# Substitutions in a minibinder against a copper(I)-binding protein

The surface covered by this binder is a set of β-strands and neighbouring loops on a copper(I)-binding protein from Sphingomonadaceae. It mixes methionines, prolines and aromatic rings with polar and charged side chains. The binder has 67 residues and meets this surface mainly through its first and third helices.

Target sequence: MRFPITAAIASIALFACSSAEEAAPLETVENAWVRLPAVDGRPAAAYFMLNGGEAGDTLLAVDSERVATIELHETTMEDGVMRMRPIMSADVPAGETVAFEPGGRHAMLFGIDPEITPGTSVSLNFRFDSGRDVSVDAVTIAAGGDAPFEAAQPE

Starting binder sequence: QSLFEDYKEQLRKLSFLIAEQAMADILFALERGKDVKEIFEVAKEELGEEMAEEVLRNAIEEYKRRQ

Backbone model:
Amino acid sequence: MRFPITAAIASIALFACSSAEEAAPLETVENAWVRLPAVDGRPAAAYFMLNGGEAGDTLLAVDSERVATIELHETTMEDGVMRMRPIMSADVPAGETVAFEPGGRHAMLFGIDPEITPGTSVSLNFRFDSGRDVSVDAVTIAAGGDAPFEAAQPE
Amino acid sequence: QSLFEDYKEQLRKLSFLIAEQAMADILFALERGKDVKEIFEVAKEELGEEMAEEVLRNAIEEYKRRQ
């Protein structure tokens, strides 16, 4: 009886489709979006999520070539009274996610380029105390549009 | 979290978004020496009088702080 052992192993690698996303680190800035003003010359507002990563960091400024001035602001409710004030920075502790969302911290965009239309993107540059600069494309929505992302869930 | 609580949260965020934009509009107008009356009247239509008054107060206080 002569059956040569044929080593033709059609092994389908079950790991051929393992996704790098399962191990990918969180982006420093996620879900950035801009609400455009209804009237040219009025401010826009930006919202986003910040991930502190392993070391944490502090957001110092947001800039854009399409916006003259960007200020960080915070809304709070204190004894049933709404308070809105500028802030100089925002801490992002290690391993945490901090949301800039309506009714909390946000960025006010003064002198946004009126050529920007809803549905396009605006590049925002985030400058951190660590010396990192992070640029993202923020989706733009009309003044009456819905927020495009779910609220952040802190870790 | 219930669907009802999710809906209330979404409405609350929309109201703050409108208020935050209105505050910036008024502050920007004050710094440029522009009349804020029209902006404030629009804010009253969108937010109601009480919240629009808080927005105006916040903007005036910040404007004064910057002087």
């Amino acid at each position: 009886m002569r059956f040569p052992i044929t080593a033709a192993i059609a092994s389908i690698a079950l790991f051929a489709c393992s996704s790098a996303e399962e191990a990918a680190p969180l982006e420093t800035v996620e879900n950035a979006w801009v609400r455009l003003p209804a009237v040219d010359g009025r401010p826009a507002a930006a919202y986003f999520m910040l991930n502190g990563g392993e070391a944490g960091d502090t957001l110092l400024a947001v800039d854009s070539e399409r916006v003259a001035t960007i200020e960080l602001h915070e809304t709070t409710m204190e004894d049933g009274v709404m308070r809105m004030r500028p802030i100089m920075s925002a801490d992002v502790p290690a391993g945490e996610t901090v949301a800039f969302e309506p009714g909390g911290r946000h960025a006010m965009l003064f002198g946004i380029d009126p050529e920007i239309t809803p549905g396009t993107s605006v590049s925002l540059n985030f400058r951190f105390d660590s010396g990192r600069d992070v640029s993202v494309d923020a989706v733009t929505i009309a003044a009456g549009g819905d927020a495009p992302f779910e609220a952040a869930q802190p870790e | 979290q219930s669907l009802f609580e999710d809906y209330k949260e979404q409405l609350r965020k929309l109201s703050f978004l409108i208020a935050e934009q209105a505050m910036a509009d008024i502050l920007f107008a004050l710094e440029r020496g522009k009349d804020v009356k029209e902006i404030f009247e629009v804010a009253k239509e969108e937010l109601g009088e009480e919240m629009a008054e808080e927005v105006l107060r916040n903007a005036i206080e910040e404007y004064k702080r910057r002087q």

All structures and outcomes here come from computational prediction, not from laboratory measurement. Each trial makes a substitution in the best binder so far, called the incumbent, and is judged against it.

## Trial 1: F28L

The binder's Phe28, in helix 1, rests against the target's Pro43 and Phe110. How would you characterise the impact of F28L on the bound state?

The modelled bound state is destabilised, and the starting design remains the incumbent. The variant cannot be placed reliably on the target. In this sequence, leucine may fail to replace the contact that the broad aromatic ring supplies.

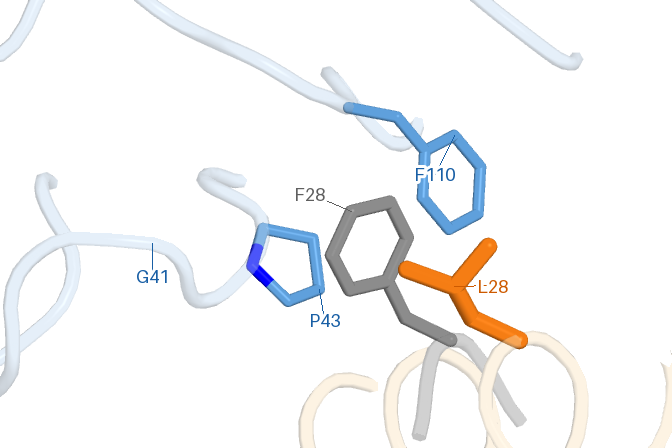
F28L beside the target's Gly41, Pro43 and Phe110, with the old side chain in gray, the new one in orange and target residues in blue. These views use one predicted model apiece and draw its polar contacts as dashes; the text counts only contacts that most of the models share.

## Trial 2: D25I

The binder's Asp25, in helix 1, lies against Arg42 in a target loop. Would D25I be a step backward for this binder?

Yes, predicted binding worsens, so Asp25 stays. No dependable bound arrangement emerges. Isoleucine removes a negative charge from beside a positive arginine, which probably costs an electrostatic attraction.

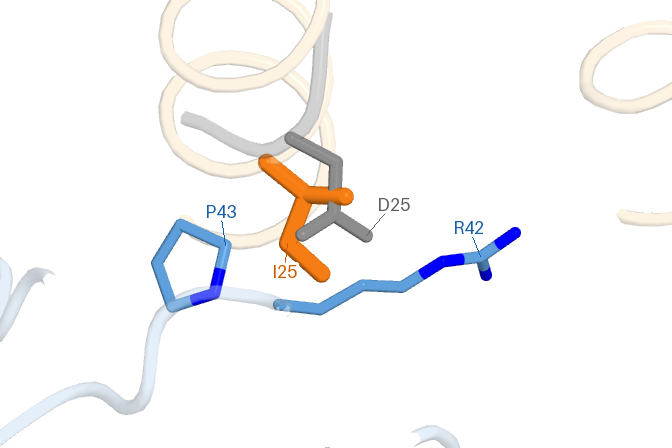
D25I, overlaid on the earlier design's pose, near the target's Arg42 and Pro43.

## Trial 3: K13F

Lys13, in the binder's first helix, forms a salt bridge with the target's Glu101. What's the verdict on K13F?

Unfavourable, with weaker predicted binding, and Lys13 is retained. The variant's position on the target is uncertain. A phenyl ring cannot pair with a carboxylate as lysine does, so the missing salt bridge is the likely cause.

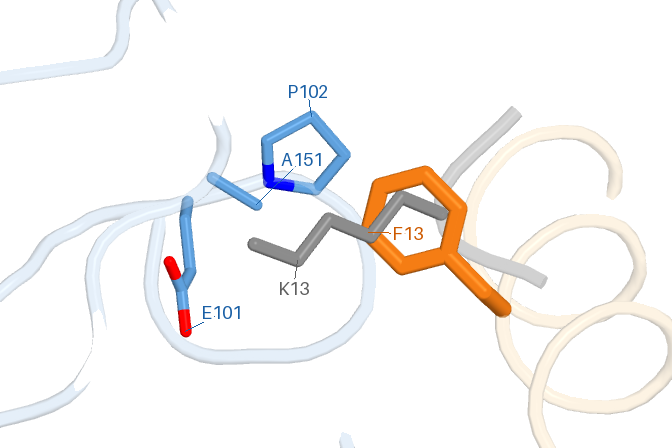
K13F with the target's Glu101, Pro102 and Ala151.

## Trial 4: A24N

The binder's Ala24, in helix 1, nestles against the target's Pro43 and Met108. Is binding after A24N increased, decreased or unchanged?

Greatly decreased, according to the prediction, so alanine stays. The modelling yields no trustworthy complex. Asparagine is larger and more polar, and it probably crowds a nonpolar spot that offers its amide little hydrogen bonding.

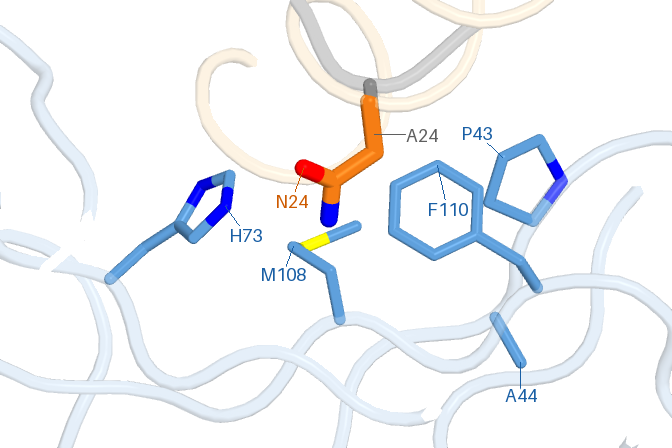
A24N, overlaid on the earlier design's pose, among the target's Pro43, Met108 and Phe110.

## Trial 5: E20Y

Glu20, in the binder's first helix, hydrogen-bonds to the target's Tyr47, Thr75 and Gly103 backbone, and also contacts Met84, Pro102 and His106. Up, down or flat: binding after E20Y?

Sharply down in the prediction, and Glu20 is kept. The new contacts cannot be assigned with confidence. A carboxylate can accept hydrogen bonds from several directions, an arrangement that a bulky ring with one hydroxyl is unlikely to reproduce.

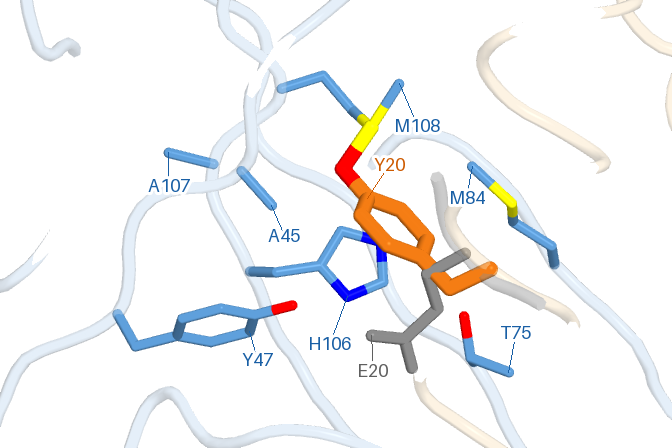
E20Y with the target's Tyr47, Thr75, Met84 and His106.

## Trial 6: D25M

The binder's Asp25, next to the target's Arg42, now becomes methionine. Relative to the incumbent, is the D25M variant a tighter or a looser binder?

Looser, as computed, and the incumbent stands. Its bound geometry is unresolved. Methionine is flexible and suits helices, yet it loses as branched isoleucine does, which points to the missing charge more than to shape.

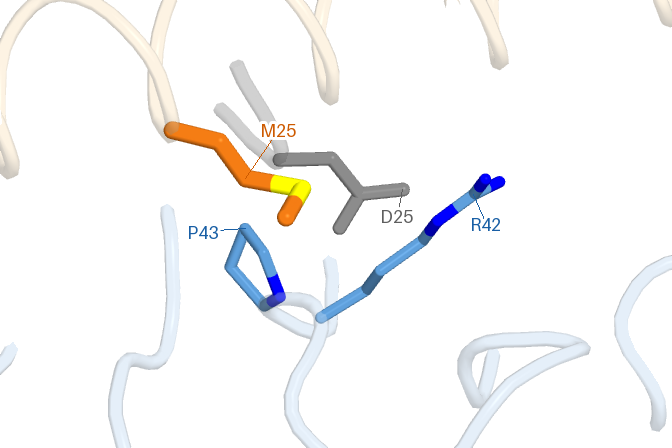
D25M beside the target's Arg42 and Pro43.

## Trial 7: Q21N

The binder's Gln21, in helix 1, hydrogen-bonds to the backbone of the target's Pro43. What does Q21N do to the bound state?

The modelled bound state is stabilised, and this variant becomes the incumbent. Asn21 gives up that hydrogen bond and only grazes the target's Arg35 and Ala45, while the binder's Met23 gains contact with the target's Met108. The shorter amide may let the helix settle more comfortably, outweighing the lost bond.

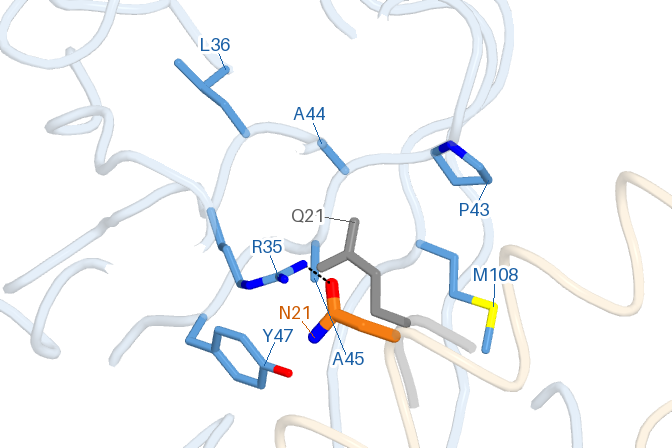
Q21N with the target's Arg35, Pro43, Ala45 and Met108.

## Trial 8: E46Q

Glu46, in the binder's second helix, has no persistent contact with the target. Would E46Q set this binder back?

Yes, predicted binding worsens greatly, so Glu46 remains. The variant has no reliable placement, and the incumbent's contacts do not explain the loss. Since glutamine is similar in size, the negative charge may matter, perhaps through attraction to the target's Arg42.

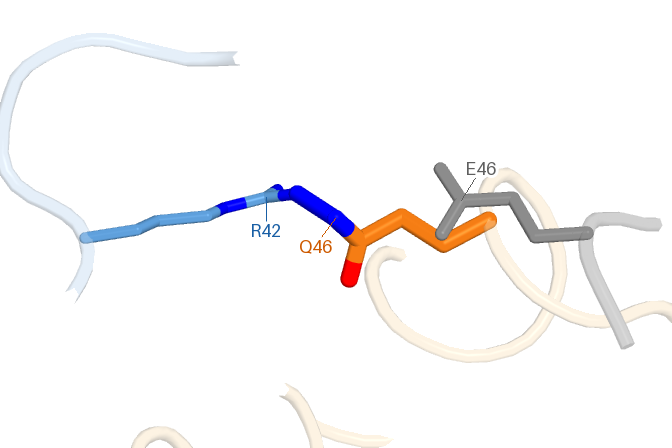
E46Q and the target's Arg42.

## Trial 9: D25F

The binder's Asp25 still leans on the target's Arg42, and this time an aromatic ring replaces it. What's the verdict on D25F?

Strongly unfavourable, with much weaker predicted binding, and aspartate is kept. No convincing complex is found. Aromatic rings can stack with arginine, but the losses with isoleucine, methionine and phenylalanine together suggest that hydrophobic bulk is a poor substitute for a small acid here.

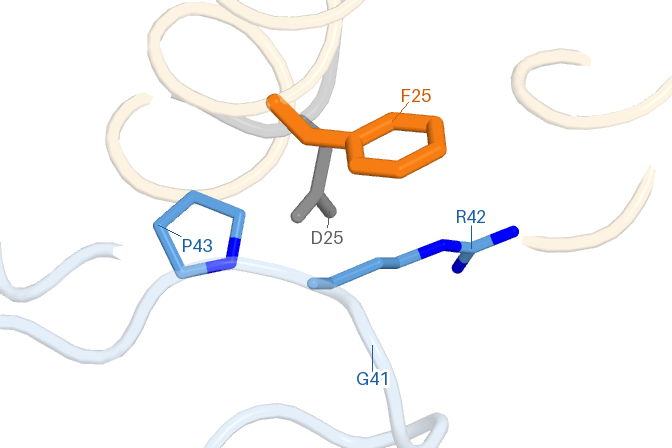
D25F near the target's Gly41, Arg42 and Pro43.

## Trial 10: L17I

The binder's Leu17, in helix 1, sits against the target's Trp33, Arg35, Tyr47 and Pro102. Would you class binding after L17I as increased, decreased or unchanged?

Decreased, by a large computed margin, so Leu17 stays. How the variant would sit is unclear. Isoleucine has the same atoms but branches nearer the backbone, which may spoil the fit to this largely aromatic patch and is somewhat less favourable in a helix.

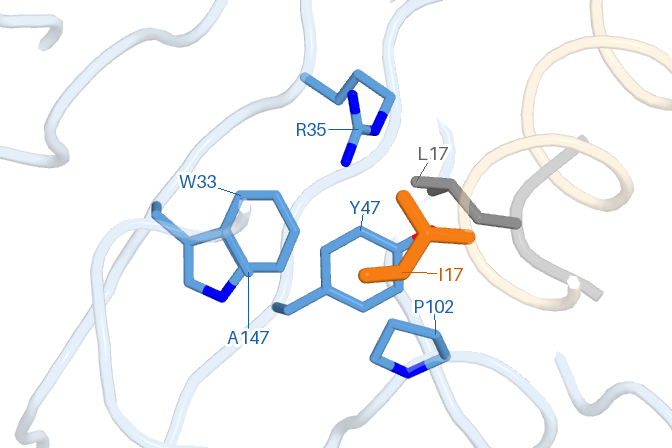
L17I among the target's Trp33, Arg35, Tyr47 and Pro102.

## Trial 11: N58R

Asn58, in the binder's third helix, hydrogen-bonds to the backbone of the target's Met82 and Met84 and lies against Arg83 and Met84. Does binding go up, go down or stay flat after N58R?

Far down, as modelled, and Asn58 is retained. The prediction settles on no firm pose. Asparagine's short amide can both donate to and accept from a strand's backbone. Arginine probably cannot match that pairing, and it brings positive charge near the target's Arg83.

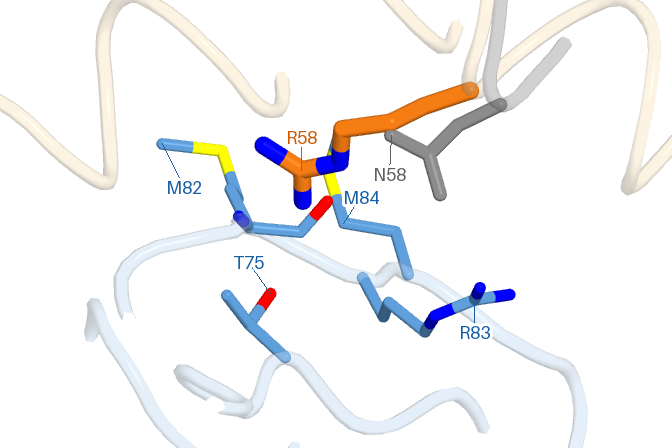
N58R, overlaid on the earlier design's pose, beside the target's Met82, Arg83 and Met84.

## Trial 12: N21L

The binder's Asn21 makes only light contact with the target's Arg35 and Ala45. Does the N21L variant bind more tightly or more loosely than the incumbent?

Much more loosely, by prediction, so the incumbent is unchanged. The variant's contacts are too uncertain to describe. Leucine resembles asparagine in shape, which suggests that this position needs polarity even where direct contact is sparse.

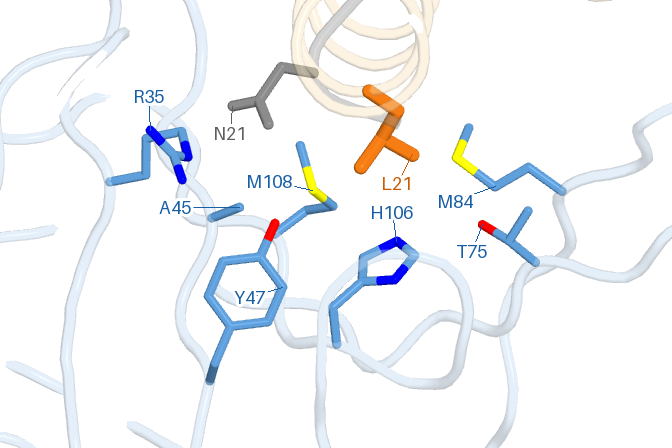
N21L with the target's Arg35, Ala45, Tyr47 and Met108.

## Trial 13: E61W

The binder's Glu61, in helix 3, forms a salt bridge with the target's Arg83. How does E61W affect the bound state?

The computed bound state is greatly destabilised, and Glu61 stays. No credible docking arrangement appears. Tryptophan removes the charge pair, and any stacking it could offer the arginine apparently fails to compensate.

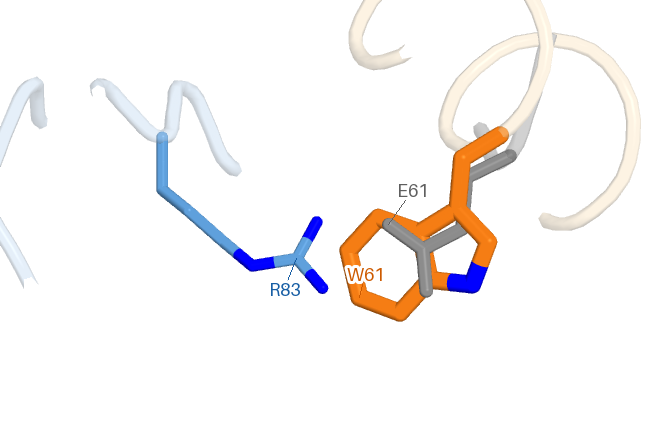
E61W and the target's Arg83.

## Trial 14: M23F

The binder's Met23, in helix 1, touches the target's Met84 and Met108. Would M23F be a step backward?

No, it is a predicted step forward, and M23F joins Q21N in the incumbent. Phe23 keeps the contact with the target's Met84 and meets His73 in place of Met108, while the binder's Ala19 loses touch with the target's Met82. A flat, rigid ring may fit against histidine and methionine well enough to repay those losses.

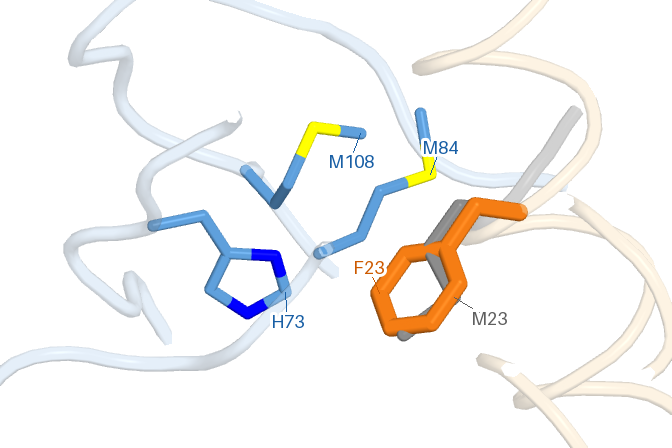
M23F with the target's His73, Met84 and Met108.

## Trial 15: F28L

In an incumbent carrying Q21N + M23F, the binder's Phe28 rests on the target's Pro43 and Phe110. What's the verdict on F28L?

Favourable: predicted binding improves, and the substitution is carried forward. Leu28 only brushes the target's Gly41 and Phe110, but the binder's Asp25 gains a salt bridge with the target's Arg42 and contact with Pro43. The smaller side chain may now let the helix approach that loop more closely. The same substitution loses in trial 1, so its effect depends on the surrounding sequence, although these trials cannot separate the parts played by Q21N and M23F.

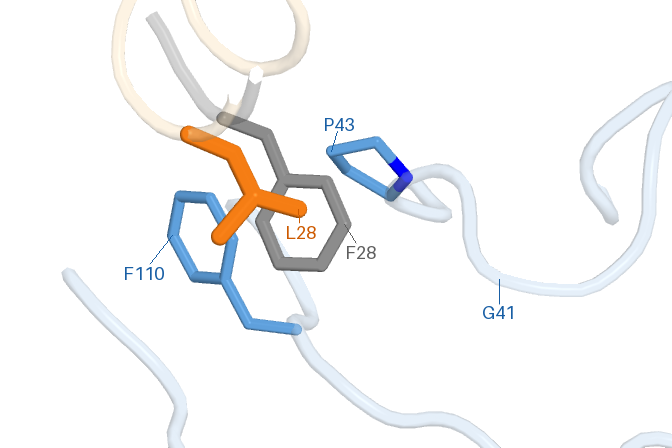
F28L beside the target's Gly41, Pro43 and Phe110.

## Trial 16: N21E

The binder's Asn21 now skims the target's Arg35, Pro43, Ala44, Ala45 and Met108. Does N21E leave binding increased, decreased or unchanged?

Increased in the prediction, making this variant the incumbent. Glu21 lies against the target's Arg35 and forms a salt bridge with it. The binder also gains contacts from Leu17 to the target's Trp33 and from Leu28 to its Pro43, plus a hydrogen bond from Glu20 to its Tyr47. Glutamate probably keeps the polarity that leucine lacks while adding a charge that neither glutamine nor asparagine offers.

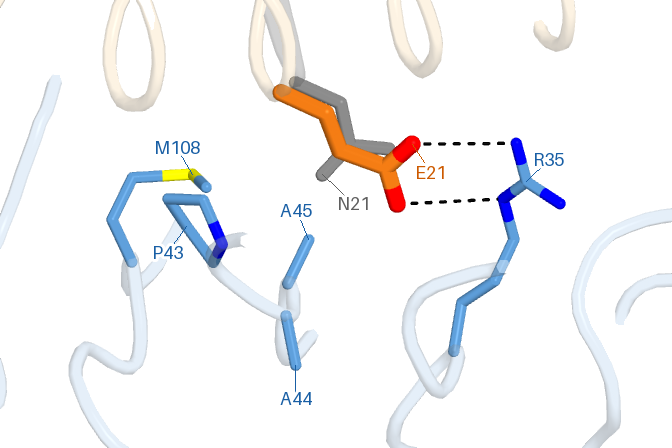
N21E with the target's Arg35, Pro43, Ala44, Ala45 and Met108.

## The resulting design: Q21E + M23F + F28L

The best design overall is predicted to bind far better than the start, and its interface is modelled with confidence.

Final binder sequence: QSLFEDYKEQLRKLSFLIAEEAFADILLALERGKDVKEIFEVAKEELGEEMAEEVLRNAIEEYKRRQ

In this complex the binder's Glu46 forms a salt bridge with the target's Arg42, which offers a possible explanation for the E46Q result. The binder's Lys13 pairs with the target's Glu150 as well as Glu101.

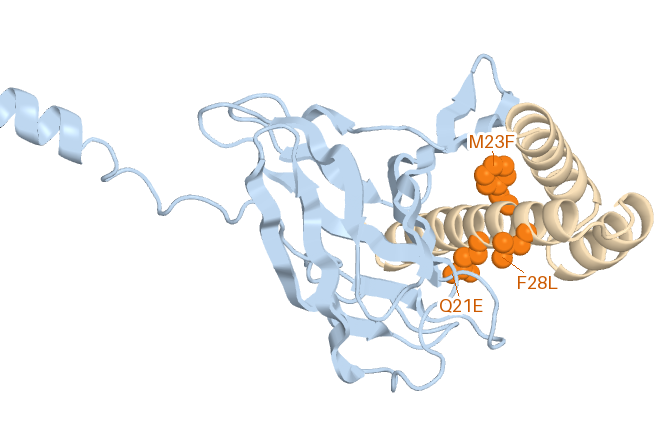
The whole final complex, with the target in pale blue, the binder in pale orange and the side chains that differ from the start as orange spheres.

## What this target wants from a binder

The predictions favour a binder that meets the target's charges with their opposites. That means acidic side chains at binder position 21 for Arg35, at 25 and 46 for Arg42, and at 61 for Arg83, with lysine at 13 for the target's glutamates. They also favour keeping the binder's hydrogen-bonding anchors: Glu20 against the target's Tyr47, Thr75 and Gly103, and Asn58 against the backbone of its Met82 and Met84.

Along the binder's first helix, the preferred nonpolar side chains have particular shapes: leucine at 17, phenylalanine at 23 and a small alanine at 24. Leucine at 28 is favoured only after positions 21 and 23 have changed.

The predictions argue against trading charged or polar interface residues for hydrophobic ones, and against putting larger side chains of different chemistry at binder positions 20, 24 and 58. Even substitutions as conservative as L17I and E46Q carry a large predicted cost on this surface.